Side-chain variation in an antibody Fv against an unannotated bacterial protein

The target is an unannotated bacterial protein, or possibly one domain of it: MSTTPVIAVNDIGSAEDFLAAIEGTIRNFNDGDLVTGTIVQVGREEVLVDIGYKTEGVIPSRELSIRHDVDPHEIVKVGESIEALVLQKEDKEGRLILSKKRAQYERAWRDIEGK

The starting Fv, numbered sequentially along each chain, is: VH: QVELVQSGAEVKKPGESLKISCKGSGYTFTNYRFGWVRQAPGKGLEWMGIILLDGSVTRYSPSFQGQVTISADKSISTAYLQWSSLKASDTAMYYCATLIKGLITFEYWGQGTLVTVSS VL: DIALTQPASVSGSPGQSITISCTGTSSDIDDYIFISWYQQHPGKAPKLMIYDIDERPSGVSNRFSGSKSGNTASLTISGLQAEDEADYYCSSFILSRRIIVFGGGTKLTVL

Predicted complex (target, then binder):
């Protein structure tokens, strides 16, 4: 017996869509949230991150480190697990914009008791 | 459009308590932070502390630790600055400000609350 | 003793460029992060002009620019105008102390 939503038998396709929507709701996040992801591509101007969302996240090279003018390949590697801050869930091109730089200081700030 | 509105000016005597407020509007409050900044008459800006709006983290400048209490009420988007016993040296303009998301930088500022403490 | 040192005053004529310096007292240049600049007209709240060393918020004129070299950050105002006359404060997060520090402020006079 179903313990959550009751799904009619002749809606099996709808059940799959409903479960996907529930899964998407569980993975919900907003601007300003910390998320964890895996580096999937490293470019000169940006890095791509898989956070388990439908869209890959983009970290502009400026948002990788406080050090300016450093090659992204010297900072991160494909397959590396990182924490990132969500700057913008959907920019005007529909991209998910993240920051590794801001996440580092956001984590440090939150982990220190405000005493 | 983010807006911070602070409580009105206060004239107090030494030894009195005071709680001033800063109400935010025009933004979502996920991960927002409020900071308090003091400016004594004719003087520069001094950081007093910051608070996450949900009250989970409060950080004081060493110069103000134990001197004031910073608090917040997320349900009404309001941060507070409080003294249990005012001194004449607490006479100053007090600003609240929001921090830029993920940076430790003051983005939007309230209009200020002038606190005057004299006999 | 961690501080940010600014000149007490700077002056310039309309149309000129001026630079206001902000120098950290610690020799550890990596200790000064998220450097920002604020403009304050008399009787008004401060306004963010530059953040993260050289970024401009929306609505701030491109006549304002920021830079950093070593322990010294700089605010440059090109094409100086009368309304630029104000007090200017730099600020930094100090990583080792986990505090926010403001510079002492610089009064800009437009002659």
């Amino acid at each position: 017996m179903s313990t959550t939503p009751v799904i009619a038998v002749n809606d099996i396709g709808s059940a799959e869509d409903f479960l996907a929507a529930i899964e998407g709701t569980i993975r919900n996040f907003n601007d300003g949230d910390l998320v964890t992801g895996t580096i999937v591509q490293v470019g000169r101007e940006e890095v791509l991150v898989d956070i388990g969302y439908k869209t890959e996240g983009v970290i502009p090279s400026r948002e990788l480190s406080i050090r300016h003018d450093v090659d992204p390949h010297e900072i991160v590697k494909v397959g590396e697990s990182i924490e990132a801050l969500v700057l913008q869930k959907e920019d005007k091109e529909g991209r998910l914009i993240l920051s590794k730089k801001r996440a580092q200081y956001e984590r440090a700030w939150r982990d220190i008791e405000g005493k | 459009q983010v807006e911070l509105v602070q409580s009105g000016a206060e004239v107090k005597k030494p030894g009195e308590s005071l709680k001033i407020s800063c109400k935010g509007s025009g933004y979502t409050f996920t991960n927002y932070r409020f900071g308090w900044v003091r400016q004594a008459p004719g003087k520069g800006l001094e950081w007093m502390g910051i608070i996450l709006l949900d009250g989970s983290v409060t950080r004081y400048s060493p110069s103000f630790q134990g001197q004031v209490t910073i608090s917040a009420d997320k349900s009404i988007s309001t941060a507070y600055l409080q003294w249990s016993s005012l001194k004449a040296s607490d006479t100053a303009m007090y600003y609240c400000a929001t921090l830029i998301k993920g940076l430790i930088t003051f983005e939007y500022w309230g209009q200020g609350t002038l606190v005057t403490v004299s006999s | 003793d961690i501080a940010l040192t600014q000149p007490a005053s700077v002056s310039g004529s309309p149309g000129q460029s001026i630079t206001i310096s902000c120098t950290g007292t610690s020799s550890d240049i990596d200790d000064y992060i998220f450097i920002s600049w604020y403009q304050q007209h008399p009787g008004k709240a401060p306004k963010l002009m530059i953040y993260d060393i050289d970024e401009r918020p929306s609505g701030v004129s491109n006549r304002f620019s920021g830079s950093k070299s070593g322990n010294t950050a700089s605010l440059t105002i090109s094409g100086l105008q009368a309304e630029d006359e104000a007090d200017y404060y730099c600020s930094s997060f100090i990583l080792s102390r986990r505090i926010i520090v403001f510079g002492g402020g610089t009064k800009l006079t437009v002659l």

All structures and binding effects described here are computed, not measured.

The first candidate changes heavy-chain N to E at position 31, L to I at 103 and I to P at 104. It scores above the start and becomes the working design. I103 keeps the contact with target R102, P104 lies against target Y105 where isoleucine met W109, and E31 grazes target D31. The pose shifts, bringing heavy-chain W47 onto W109 and light-chain F93 onto Y105 as light-chain I33 and L95 leave it. Proline may help by constraining CDR-H3, but its effect is not isolated.

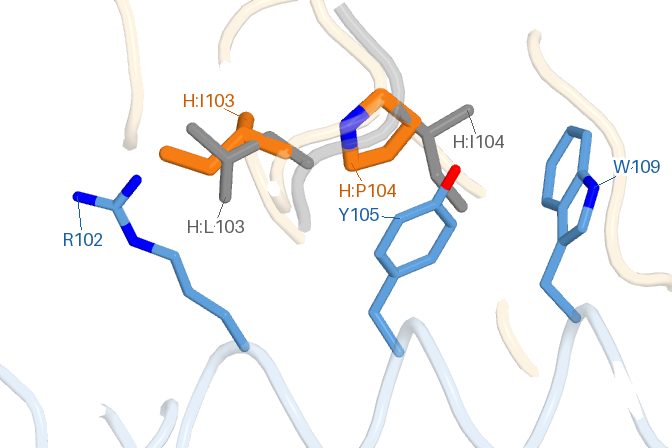
Heavy-chain L to I at 103 and I to P at 104, with old side chains gray, new ones orange and target R102, Y105 and W109 blue. In every panel, a dashed line is a polar contact in that particular model; the text goes by what most predictions agree on, which may be fewer bonds.

Light-chain D to Q at position 54 and R to K at 98 leave predicted affinity about level, and neither is kept. Glutamine gives up a salt bridge to target R62, which also loses its bonds to light-chain D52. Lysine still meets target I112 but loses the hydrogen bond to the A108 backbone. These polar contacts appear dispensable here.

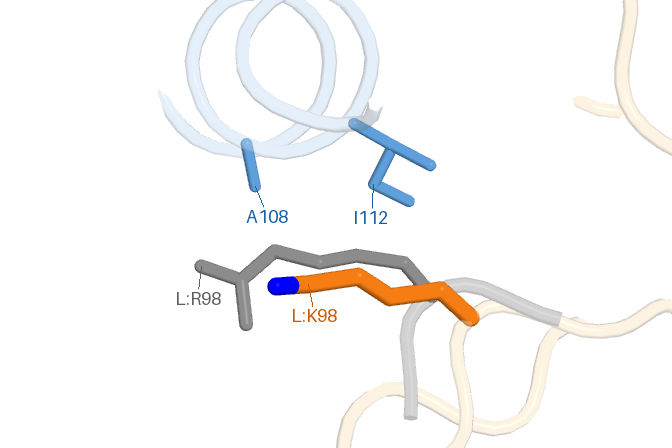
Light-chain R to K at 98, beside target A108 and I112.

With light-chain D to N at position 30 and D to E at 54, the candidate scores alongside the working design, which stands. Glutamate preserves the charge and the salt bridge to target R62, while position 30 loses only glancing contact with target I66 and R67.

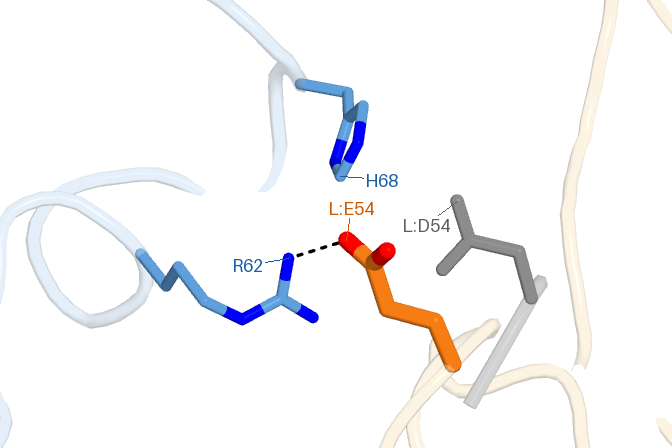
Light-chain D to E at 54, with target R62 and H68.

Heavy-chain S to N at position 56 and V to F at 57 make no appreciable difference to predicted affinity and are dropped. Neither position previously held the target steadily. F57 now covers target W109, I112 and E113, and the contacts do not explain why this brings no gain.

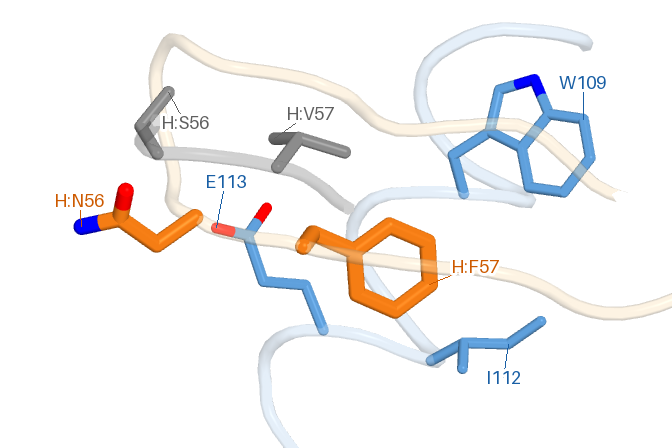
Heavy-chain S to N at 56 and V to F at 57, with target W109, I112 and E113.

The next candidate pairs heavy-chain G to E at position 102 with light-chain F to E at 93. Predicted affinity falls, and no reliable complex emerges. In the working design, G102 sits close to target L85, R102 and Y105, and F93 rests on Y105 and W109. Either glutamate could bury a charge unfavorably.

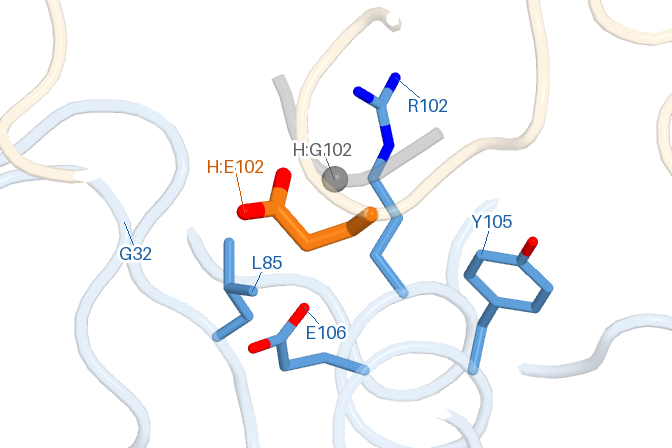
Heavy-chain G to E at 102, among target L85, R102, Y105 and E106.

Heavy-chain R to I at position 33, L to G at 99 and G to A at 102 score far below the working design, with an uncertain binding mode. Isoleucine cannot replace the salt bridge from R33 to target E106. L99 and G102 only brush the target, so their replacements may act through the shape of CDR-H3.

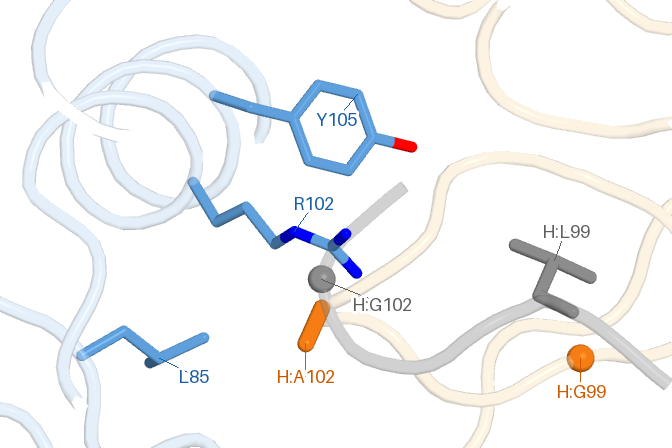
Heavy-chain L to G at 99 and G to A at 102, near target L85, R102 and Y105.

Combining heavy-chain P to E at position 104 with light-chain E to Y at 55 and I to Y at 100 gives a near tie, so the working design remains. E104 still meets target Y105, and Y100 adds packing and a hydrogen bond there. Y55 trades a salt bridge with target R62 for a hydrogen bond. Any gain may be offset as heavy-chain W47 leaves target W109 and light-chain F34 leaves target K101.

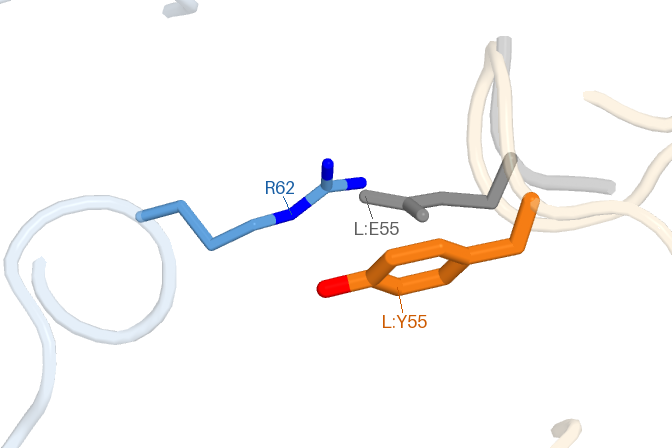
Light-chain E to Y at 55, beside target R62.

With heavy-chain E to K at position 31, P to I at 104 and E to A at 107, predicted affinity falls sharply. The candidate cannot be placed confidently. Losing the proline against target Y105 may matter, although glutamate was tolerated there. E31 scarcely reaches target D31 and E107 has no stable target partner, so the contacts explain little.

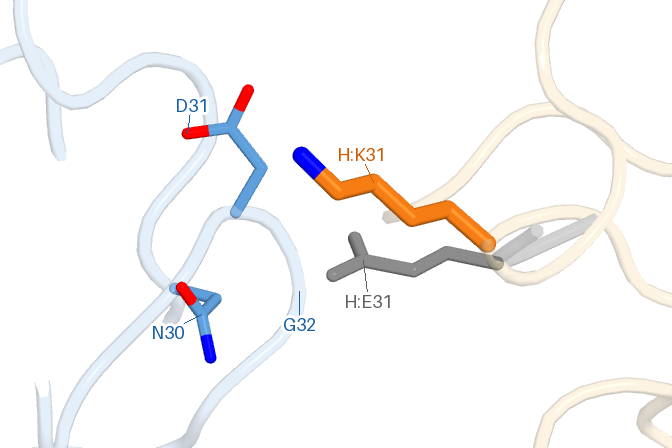
Heavy-chain E to K at 31, overlaid on the working design's pose, with target N30, D31 and G32.

Heavy-chain R to N at position 59 and P to L at 104, together with light-chain D to W at 52, score far below the working design and yield no dependable structure. R59 and P104 had rested on target W109 and Y105, respectively. D52 had formed salt bridges with target R62 and K101, a basic pair that a bulky, neutral tryptophan probably suits poorly.

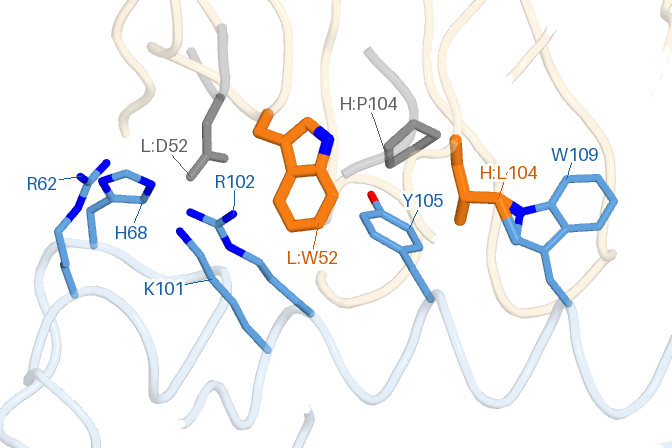
Light-chain D to W at 52 and heavy-chain P to L at 104, with target R62, K101, Y105 and W109.

Another candidate carries heavy-chain R to S at position 33 and I to L at 50, plus light-chain F to I at 93. It scores about the same and is not adopted. The salt bridge to target E106 disappears, L50 leaves target W109, and I93 only skims that ring. A new salt bridge from heavy-chain D54 to target R110 may compensate, as may removing the positive charge of R33 from beside R110.

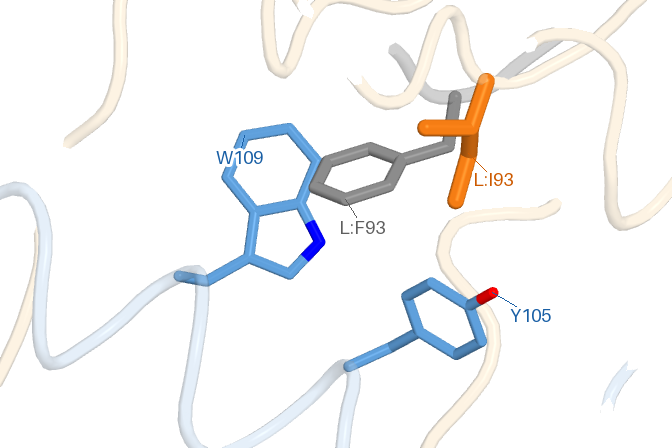
Light-chain F to I at 93, with target Y105 and W109.

When heavy-chain P to V at position 104 accompanies light-chain D to G at 52 and R to I at 98, predicted affinity falls steeply. The new contacts are unresolved, but glycine cannot form the aspartate's salt bridges, and isoleucine lacks the reach and polar tip that arginine brings to target A108 and I112. Valine may also alter the loop at target Y105.

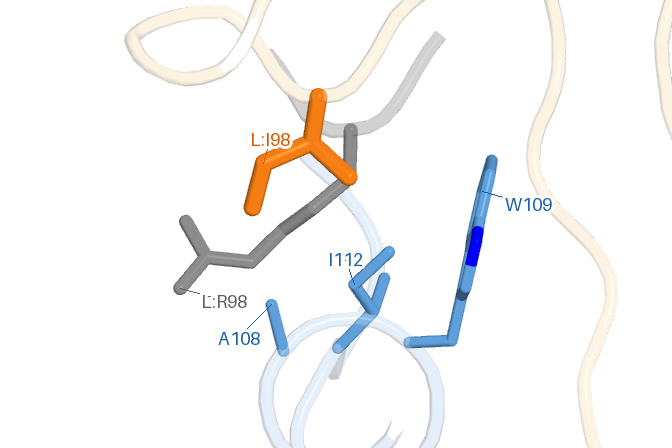
Light-chain R to I at 98, near target A108, W109 and I112.

Heavy-chain R to W at position 33 and R to F at 59, with light-chain I to T at 33, score far below the working design. No trustworthy pose results. The old residues met target E106, W109 and I66, respectively. Since the E106 salt bridge was lost earlier without net cost, crowding by the new rings or poorer packing at I66 seems a likelier cause.

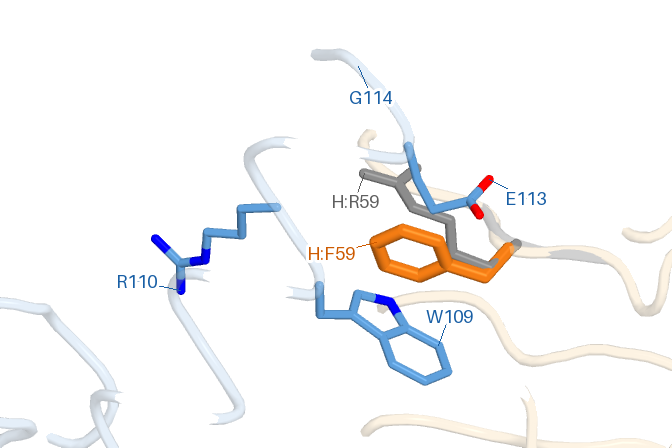
Heavy-chain R to F at 59, overlaid on the working design's pose, with target W109, R110 and E113.

For heavy-chain R to S at position 59 with light-chain D to G at 52 and F to W at 93, predicted affinity again falls a long way, and the docking is uncertain. One side chain against target W109 shrinks and another grows, while target R62 and K101 lose an acidic partner. Any of these could contribute.

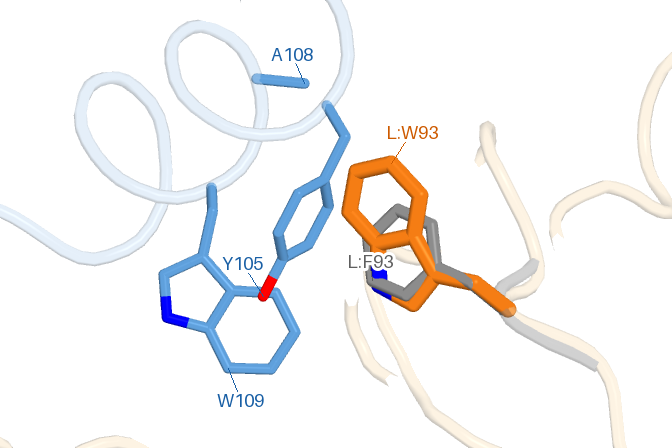
Light-chain F to W at 93, overlaid on the working design's pose, with target Y105, A108 and W109.

Heavy-chain R to D at position 33 and R to Y at 59, plus light-chain D to K at 52, also score far below the working design, without a credible complex. Tyrosine puts a ring beside target W109, and the other edits reverse charges in salt bridges. In the old pose, D33 would be expected to repel target E106, and K52 to repel target R62 and K101.

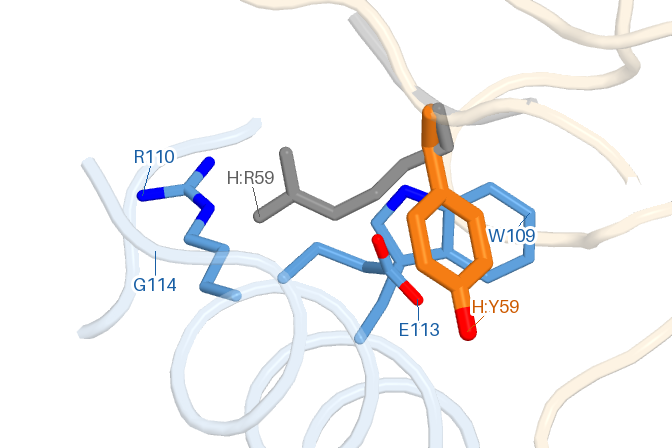
Heavy-chain R to Y at 59, overlaid on the working design's pose, with target W109, R110 and E113.

The working design, still the first candidate, next receives heavy-chain F to Y at position 29 and R to N at 59, and light-chain I to Y at 33. Predicted affinity rises, and all three are kept. Y29 makes no lasting target contact, and N59 stays against target W109. Y33 retains target I66 and adds a hydrogen bond to Q104, a plausible but unisolated source of the gain. The earlier fall involving N59 therefore probably reflects its companion edits.

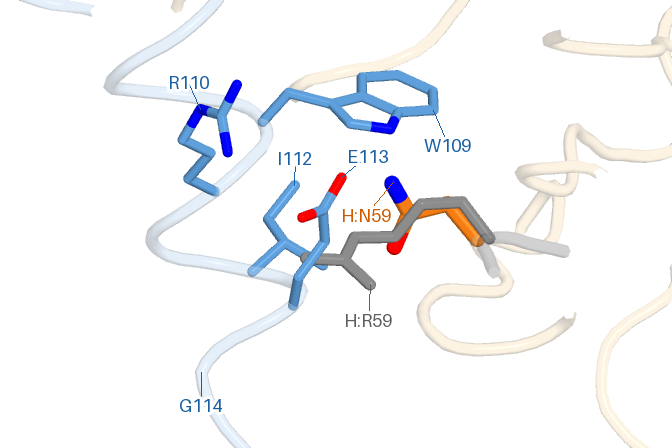
Heavy-chain R to N at 59, with target W109, R110, I112 and E113.

With heavy-chain I to L at position 103 and light-chain F to A at 34, predicted affinity rises greatly, and both edits are carried forward. The restored leucine reaches target Y105 as well as R102. Alanine gives up the ring's contacts with target K101, R102 and Y105, but its backbone hydrogen-bonds to Y105. Light-chain Y33 also settles on Y105, heavy-chain P104 on target W109 and heavy-chain K101 on target L85, although light-chain D30 loses a salt bridge to target R67. Removing bulk may let the loops close around Y105, but the two edits cannot be separated.

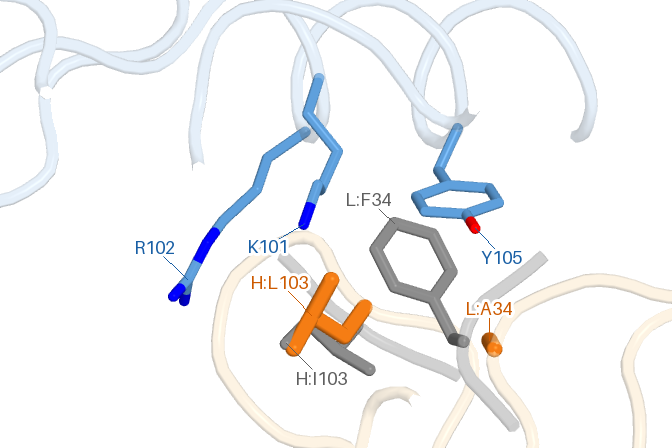
Light-chain F to A at 34 and heavy-chain I to L at 103, with target K101, R102 and Y105.

This candidate is the best overall, scoring far above the start with a confidently modelled interface: VH: QVELVQSGAEVKKPGESLKISCKGSGYTYTEYRFGWVRQAPGKGLEWMGIILLDGSVTNYSPSFQGQVTISADKSISTAYLQWSSLKASDTAMYYCATLIKGLPTFEYWGQGTLVTVSS VL: DIALTQPASVSGSPGQSITISCTGTSSDIDDYYAISWYQQHPGKAPKLMIYDIDERPSGVSNRFSGSKSGNTASLTISGLQAEDEADYYCSSFILSRRIIVFGGGTKLTVL

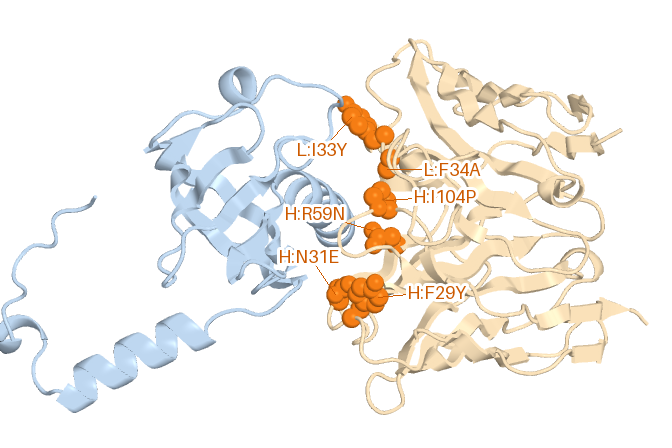
The final complex, with the target pale blue, the binder pale orange and side chains that differ from the start as orange spheres.

The predictions favor a binder that encloses the helical target residues Y105 and W109 in closely fitting, largely nonpolar side chains. Heavy-chain W47, I50, L103 and P104 and light-chain Y33, F93 and I100 supply these, alongside a compact polar residue at heavy-chain 59 and a small one at light-chain 34. Around this core they favor complementary charges: light-chain D52, D54 and E55 at target R62, heavy-chain K101 at target D31, heavy-chain R33 at target E106 and light-chain R98 at target D111.

Several of those charges can be replaced at little predicted cost, but light-chain D52, which also pairs with target K101, seems best retained. Every candidate lacking it scores far below the working design, though always with other edits present. With the same caveat, the predictions disfavor reversed salt bridges, aromatic rings at heavy-chain 59, anything larger than glycine at heavy-chain 102 and an acid at light-chain 93. They appear to reward fit around the target's two rings more than added contact alone.